# Side-chain changes in a minibinder against a Polaribacter oxidase family protein

The starting design was a helical minibinder of 79 residues, modelled against a pyridoxamine 5'-phosphate oxidase family protein from Polaribacter. All structures and binding effects described here were computed, not measured in a laboratory.

Target sequence, possibly one domain of the protein: MKKDLKEITREIMKEAKACALITMDSLGIAHARAMDPFLPEKDFTVWMATNPKSLKVQQLKNNKKVTLYYFDKESVSYVSLQGVVSIVNGAAAKEKYWKTAWKNFYKNRTTEYLLIKFTPKKANIVSERYQILGDSITWETAQLNF

Starting binder: MTDKERAKELLEKLESNPELEEEAEKAIAEIVKNSGSISEKQLIDVRDSVRYAALDAGVSKKPSAEELVEFVLDLFEQQ

The binder met the target mainly through its third and fourth helices. On helix 3, Val50, Ala53, Ala54 and Ala57 gathered around the target's Phe105, while Tyr52 lay against the target's loop residues Lys17, Ala18 and Asp36. Asp48, Ser49 and Asp56 of the same helix added hydrogen bonds and salt bridges. Helix 4 ran beside a helical stretch of the target carrying Thr100, Ala101, Lys103 and Asn104.

Each mutant was made from, and compared with, the best design so far, called the template.

## 1. Val46 to Phe and Lys61 to Arg

The binder's Val46, on helix 3, touched the target's Ala101, and Lys61, in the following loop, rested on the target's Phe105. Changing both was predicted to be beneficial, and this mutant became the template.

Phe46 reached the target's Thr100 as well as Ala101, and Arg61 stayed on Phe105. The larger ring may have covered the target helix better, although the binder's Phe71 and Asp74 lost some packing there and neither change was tested alone.

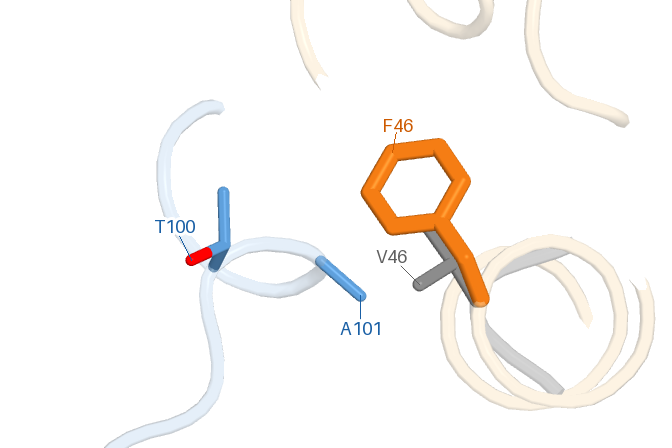
Val46 to Phe beside the target's Thr100 and Ala101, with the old side chain gray, the new one orange and target residues blue. Throughout, dashed lines are the polar contacts of just the one model drawn; some don't hold up in repeat predictions, and the text doesn't count them.

## 2. Ala29 to Val and Asp74 to Tyr

Ala29, on the binder's helix 2, had no lasting contact with the target, and Asp74, on helix 4, only grazed the target's Thr100. The pair was predicted to be neutral, so the template stayed.

Val29 remained out of contact, and Tyr74 reached Thr100 just as faintly. The added bulk apparently found little to engage in this mutant.

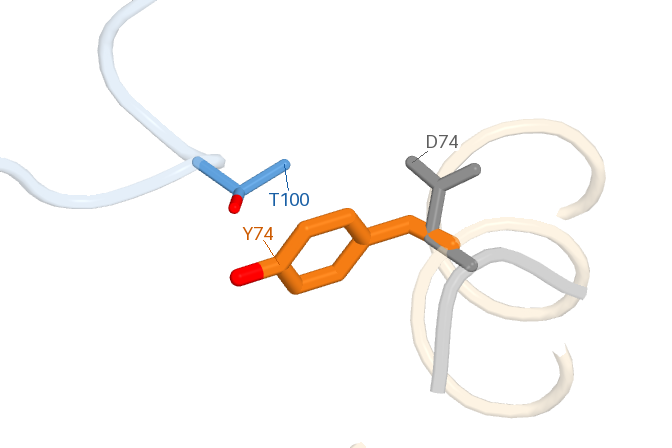
Asp74 to Tyr near the target's Thr100.

## 3. Phe46 to Tyr and Arg61 to Asp

In the template, Phe46 lay on the target's Thr100 and Ala101, and Arg61 on its Phe105. These changes were predicted to be neutral and were not kept.

Both new residues held the same partners. Elsewhere, the binder's Glu67 gained contact with the target's Lys103, while its Phe71 left the target's Thr100. Unless opposing effects cancelled, position 46 had room for a hydroxyl and position 61 did not need a positive charge.

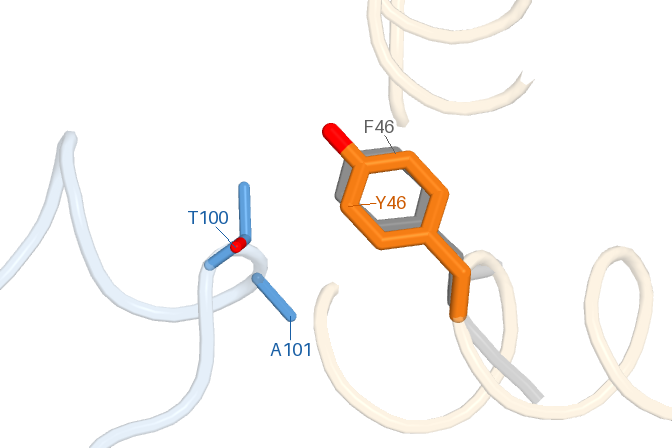
Phe46 to Tyr beside the target's Thr100 and Ala101.

## 4. Phe46 to Pro and Glu67 to Ser

This mutant replaced the ring on the target's Thr100 and Ala101, along with the helix 4 glutamate that hydrogen-bonded to the target's Asn104. It was predicted to be strongly deleterious and was discarded.

The binder could not be placed reliably on the target, so no new contacts could be read. Proline lacks the backbone hydrogen that helices use for bonding and may have distorted helix 3, while serine may have been too short to reach Asn104.

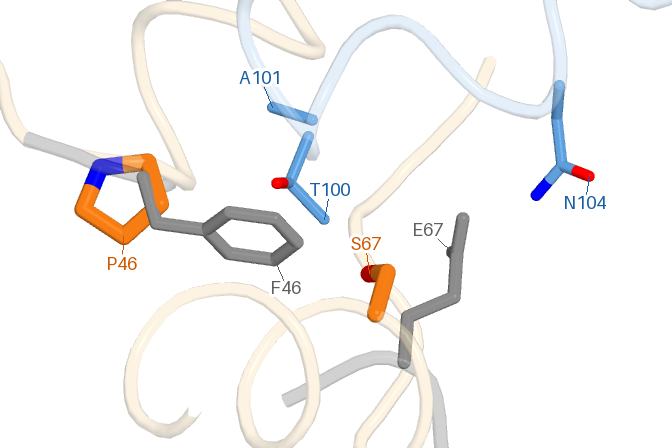
Phe46 to Pro and Glu67 to Ser, with the target's Thr100, Ala101 and Asn104.

## 5. Ser60 to Pro and Asp74 to Tyr

Ser60 sat in the binder loop between helices 3 and 4 without a persistent target partner, and Asp74 brushed the target's Thr100. Together the changes were predicted to be beneficial, and both entered the template.

Tyr74 now packed against Thr100, while Pro60 stayed off the target. The binder's Asp45 lost a salt bridge, and its Asp48 lost packing, with the target's Lys17. Since Tyr74 had brought no gain alongside Val29, proline may have helped by stiffening the loop, alone or in concert with the tyrosine.

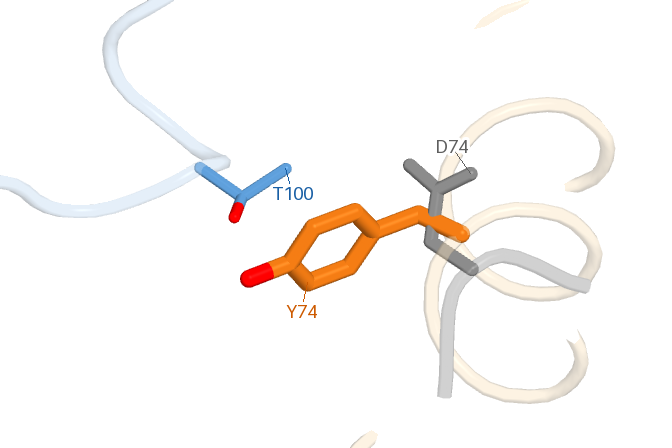
Asp74 to Tyr and the target's Thr100.

## 6. Phe46 to Lys and Glu70 to Asp

The binder's Phe46 now touched the target's Ala101, and Glu70, on helix 4, formed a salt bridge with the target's Lys103. The predicted effect was strongly deleterious, leaving the template as it was.

Lys46 still met Ala101, but Asp70, one methylene shorter than glutamate, lost the salt bridge and scarcely reached Lys103. The cost could have come from that loss, from placing a positive charge beside a lysine-rich stretch of the target, or from both.

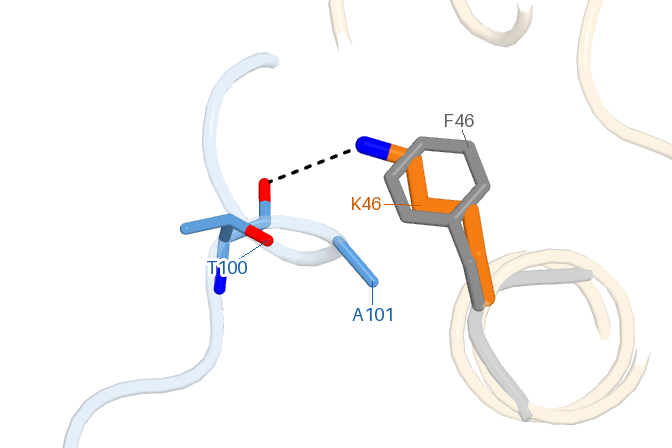
Phe46 to Lys beside the target's Thr100 and Ala101.

## 7. Leu55 to Phe and Phe71 to Ser

Leu55, on helix 3, rested against the target's loop residue Ala34, and Phe71, on helix 4, against the target's Thr100. This combination was predicted to be deleterious and was dropped.

Phe55 found no partner beyond Ala34, and Ser71 lost steady contact with the target, although the binder's Asp45 regained its salt bridge to the target's Lys17. Removing the nonpolar ring from Thr100 was a plausible cause, but the extra bulk at position 55 may also have contributed.

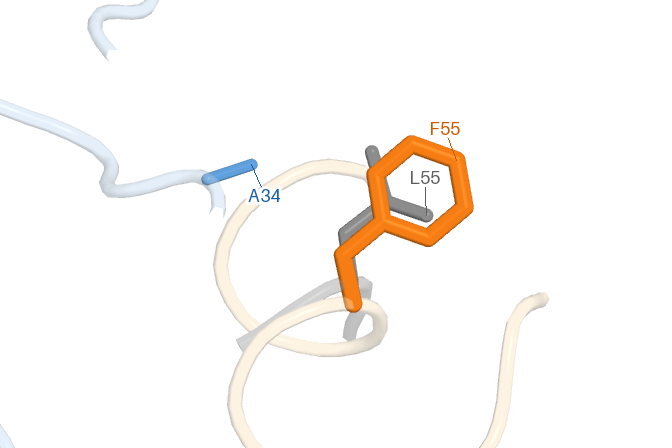
Leu55 to Phe next to the target's Ala34.

## 8. Ala53 to Ser and Glu67 to Val

The binder's Ala53 pressed against the target's Phe105, and its Glu67 hydrogen-bonded to the target's Asn104. Replacing them was predicted to be strongly deleterious, and neither change was retained.

Ser53 kept Phe105 and added a hydrogen bond to the target's Trp102. Val67 gave up the Asn104 bond and leaned on the target's Thr100 and Lys103. The new contacts probably failed to repay the lost bond, the cost of burying a hydroxyl, or valine's poor fit to a helix.

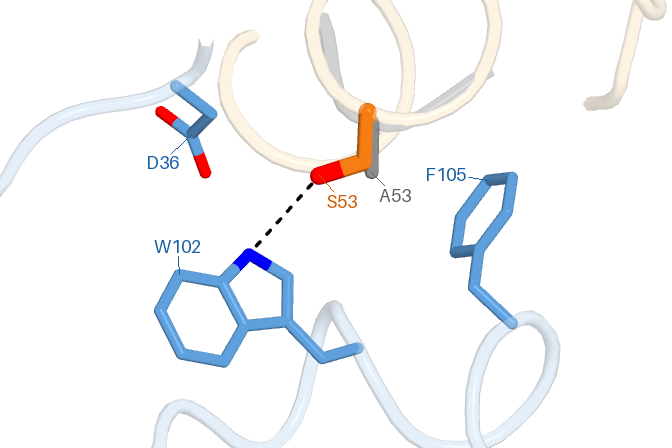
Ala53 to Ser among the target's Asp36, Trp102 and Phe105.

## 9. Asp56 to Leu and Arg61 to Lys

The binder's Asp56 made a hydrogen bond to the target's Thr50 and a salt bridge to the target's Lys56. Its Arg61 only skimmed the target's Asn104 and Phe105 at this stage. The mutant was predicted to be strongly deleterious and was set aside.

Leu56 touched the target's Met35 but could make neither polar interaction, and Lys61 settled on Phe105. Because position 61 had accommodated lysine and aspartate before, losing the carboxylate at 56 seemed the likelier cause.

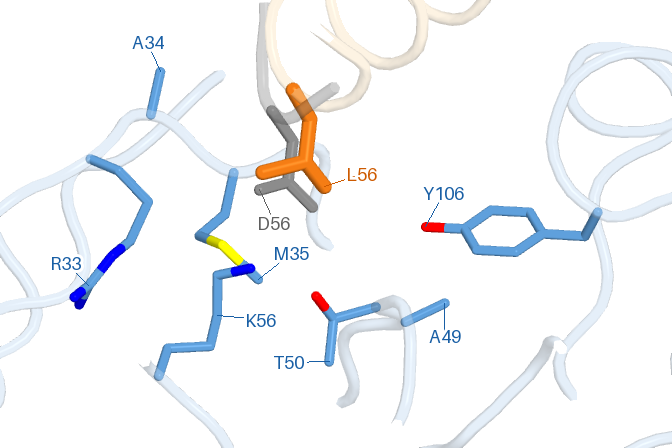
Asp56 to Leu amid target residues including Met35, Thr50 and Lys56.

## 10. Glu66 to Lys

Glu66, on the binder's helix 4, made no sustained contact with the target. Reversing its charge was predicted to be neutral, and the template kept glutamate.

Lys66 found no partner either, which probably explained why the charge mattered so little.

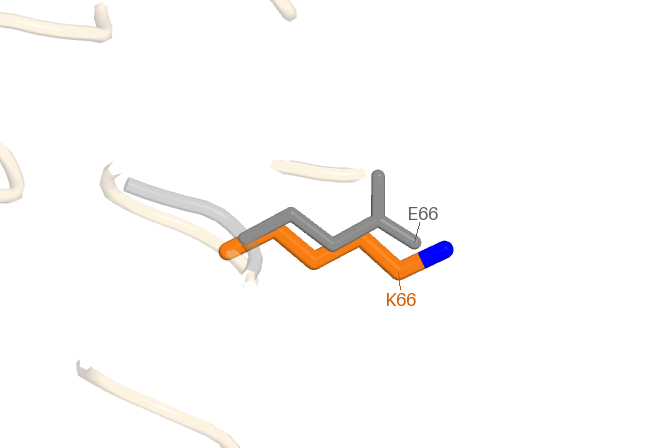
Glu66 to Lys, with no target residue near enough to be drawn.

## 11. Ala57 to Thr

Ala57, late in helix 3, was one of the small binder residues around the target's Phe105. This single change was predicted to be beneficial and was carried forward.

Thr57 touched the same ring and gained no other partner, so the contacts alone did not explain the improvement. Its somewhat larger, branched side chain may have fitted the ring more closely.

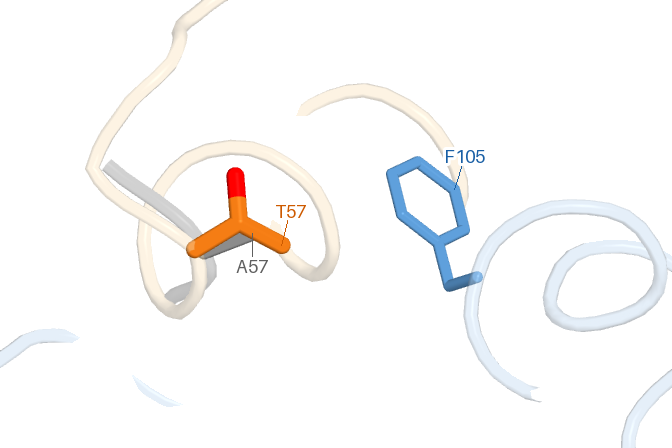
Ala57 to Thr against the target's Phe105.

## 12. Glu67 to Leu

Here the binder's Glu67, hydrogen-bonded to the target's Asn104, was changed on its own. The result was predicted to be strongly deleterious, so glutamate stayed.

Leu67 made only glancing contact with the target's Lys103 and Asn104, and the binder's Phe71 came away from the target's Thr100. Leucine suits helices, but its side chain cannot hydrogen-bond, which suggested that the polar link helped seat helix 4. The same loss may have contributed in mutants 4 and 8.

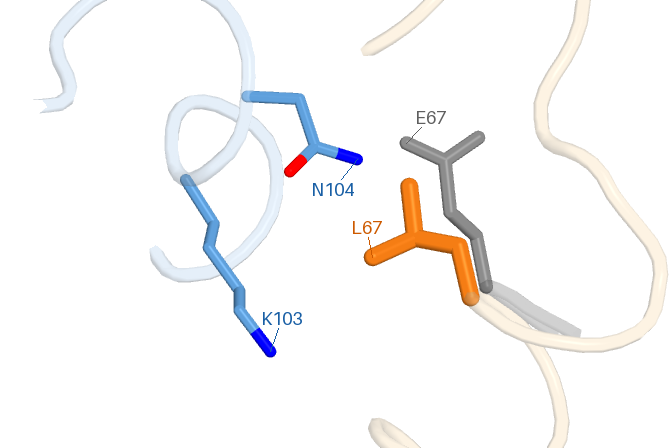
Glu67 to Leu near the target's Lys103 and Asn104.

## 13. Ala54 to Met

Ala54, on helix 3, also sat against the target's Phe105. Methionine at this position was predicted to be strongly deleterious and was not adopted.

Met54 still touched the ring, but the binder's Arg61 no longer did. The long side chain probably crowded a space suited to a methyl group and disturbed the neighbouring loop.

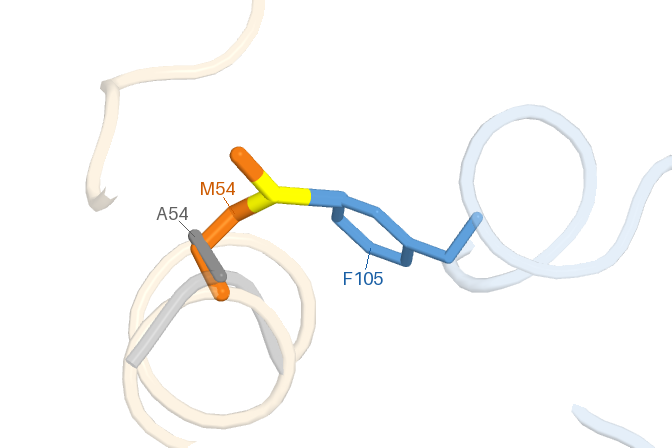
Ala54 to Met beside the target's Phe105.

## 14. Asp56 to Glu

This change lengthened the binder's acidic link to the target's Thr50 and Lys56. Its predicted effect was neutral, and aspartate remained in the template.

Glu56 preserved both the hydrogen bond and the salt bridge, and added packing against the target's Met35 and Lys56. Set beside the leucine in mutant 9, this suggested that the carboxylate mattered more than chain length or contact with Met35.

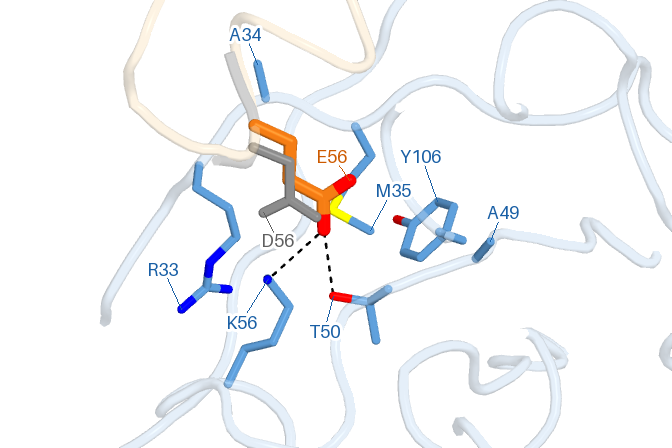
Asp56 to Glu amid target residues including Met35, Thr50 and Lys56.

## 15. Ser49 to Leu and Tyr52 to His

On helix 3, Ser49 hydrogen-bonded to the target's Asp36 and Lys99, while Tyr52 covered the target's Lys17, Ala18 and Asp36. The double change was predicted to be strongly deleterious and was rejected.

His52 kept the same partners, but Leu49 traded its hydrogen bonds for packing against the target's Lys99 and Ala101. The binder's Phe46 and Phe71 lost the target's Thr100, and its Val50 lost the target's Ala101. A bulky, nonpolar leucine may have pushed these surfaces apart, though histidine's smaller, more polar ring could have shared the blame.

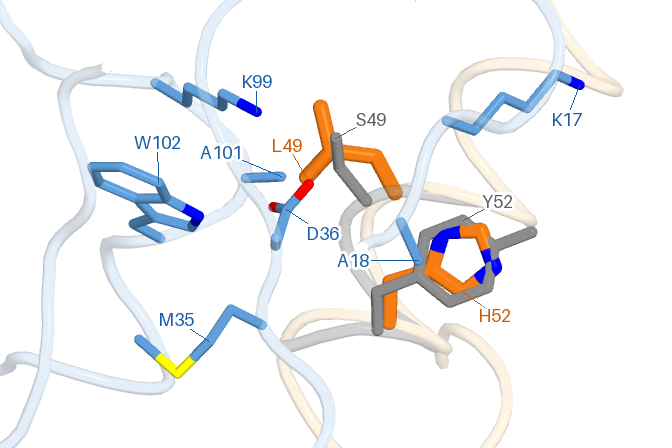
Ser49 to Leu and Tyr52 to His, with target residues including Lys17, Ala18, Asp36, Lys99 and Ala101.

## 16. Ser49 to Asp

The binder serine that bridged the target's Asp36 and Lys99 was next replaced with an acid. This was predicted to be neutral, and the template was unchanged.

Asp49 touched the target's Asp36, Lys99 and Ala101 and formed a salt bridge with Lys99, while the binder's Phe46 slipped off the target's Thr100. Repulsion from the nearby negative charge of Asp36 may have offset the new attraction.

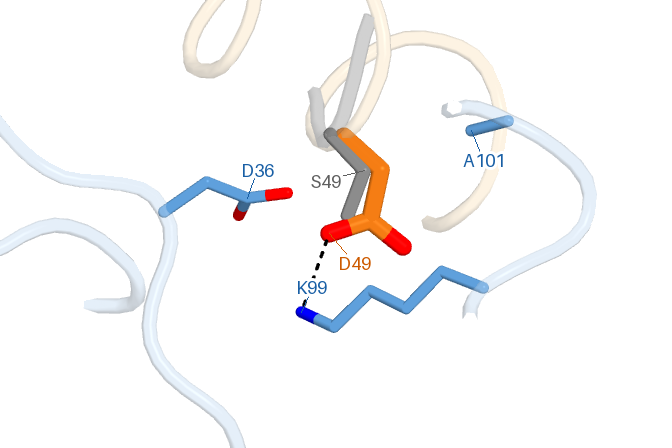
Ser49 to Asp among the target's Asp36, Lys99 and Ala101.

## 17. Tyr52 to Phe

The binder's Tyr52 lay across the target's Lys17, Ala18 and Asp36. Removing its hydroxyl was predicted to be neutral, so tyrosine was kept.

Phe52 touched the same residues, suggesting that the six-membered ring supplied the useful packing and the hydroxyl added little.

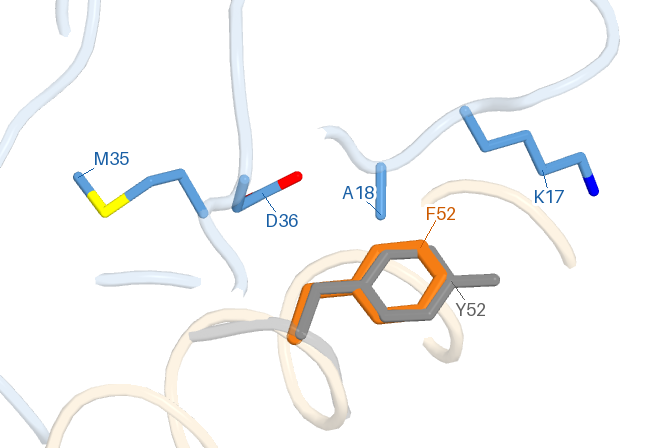
Tyr52 to Phe beside the target's Lys17, Ala18, Met35 and Asp36.

## The final design and what the target wants

The best design was mutant 11, which carried Val46 to Phe, Ala57 to Thr, Ser60 to Pro, Lys61 to Arg and Asp74 to Tyr. Together these changes were predicted to be strongly beneficial relative to the start, and the interface was modelled with confidence. Only Thr57 had been tested alone, and neither Pro60 nor Tyr74 held a steady target contact in the final model.

Final binder: MTDKERAKELLEKLESNPELEEEAEKAIAEIVKNSGSISEKQLIDFRDSVRYAALDTGVPRKPSAEELVEFVLYLFEQQ

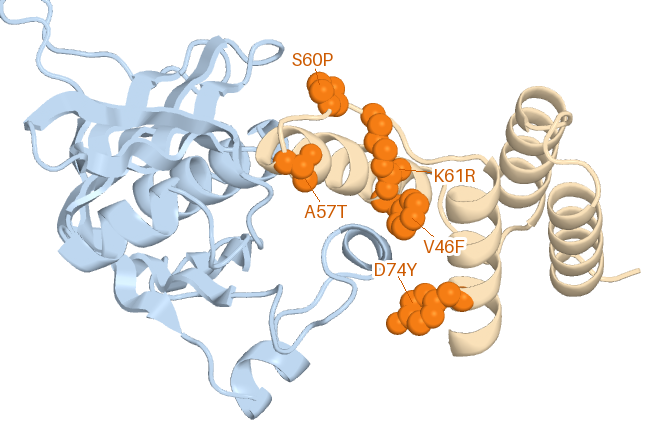
The final complex, with the target pale blue, the binder pale orange and side chains that differ from the start as orange spheres.

The predictions favored a binder that surrounded the target's Phe105 with compact side chains: valine at 50, alanine at 53 and 54, and threonine at 57. They also favored phenylalanine or tyrosine at binder position 46, over the target's Thr100 and Ala101, and at 52, over its Lys17, Ala18 and Asp36. The binder's Leu55 and Phe71 appeared worth keeping, though they were only changed together.

Around this packing, the predictions favored polar binder residues: aspartate or glutamate at 56 for the target's Thr50 and Lys56, glutamate at 67 for its Asn104, serine or aspartate at 49 for its Lys99, and probably glutamate at 70 for its Lys103. Binder positions 61 and 66 appeared to tolerate either charge.

The clearest things to avoid in the binder were bulk at 54 and a nonpolar residue at 67. On the weaker evidence of paired changes, the predictions also disfavored proline or lysine at 46, leucine at 49 or 56, histidine at 52 and serine at 53.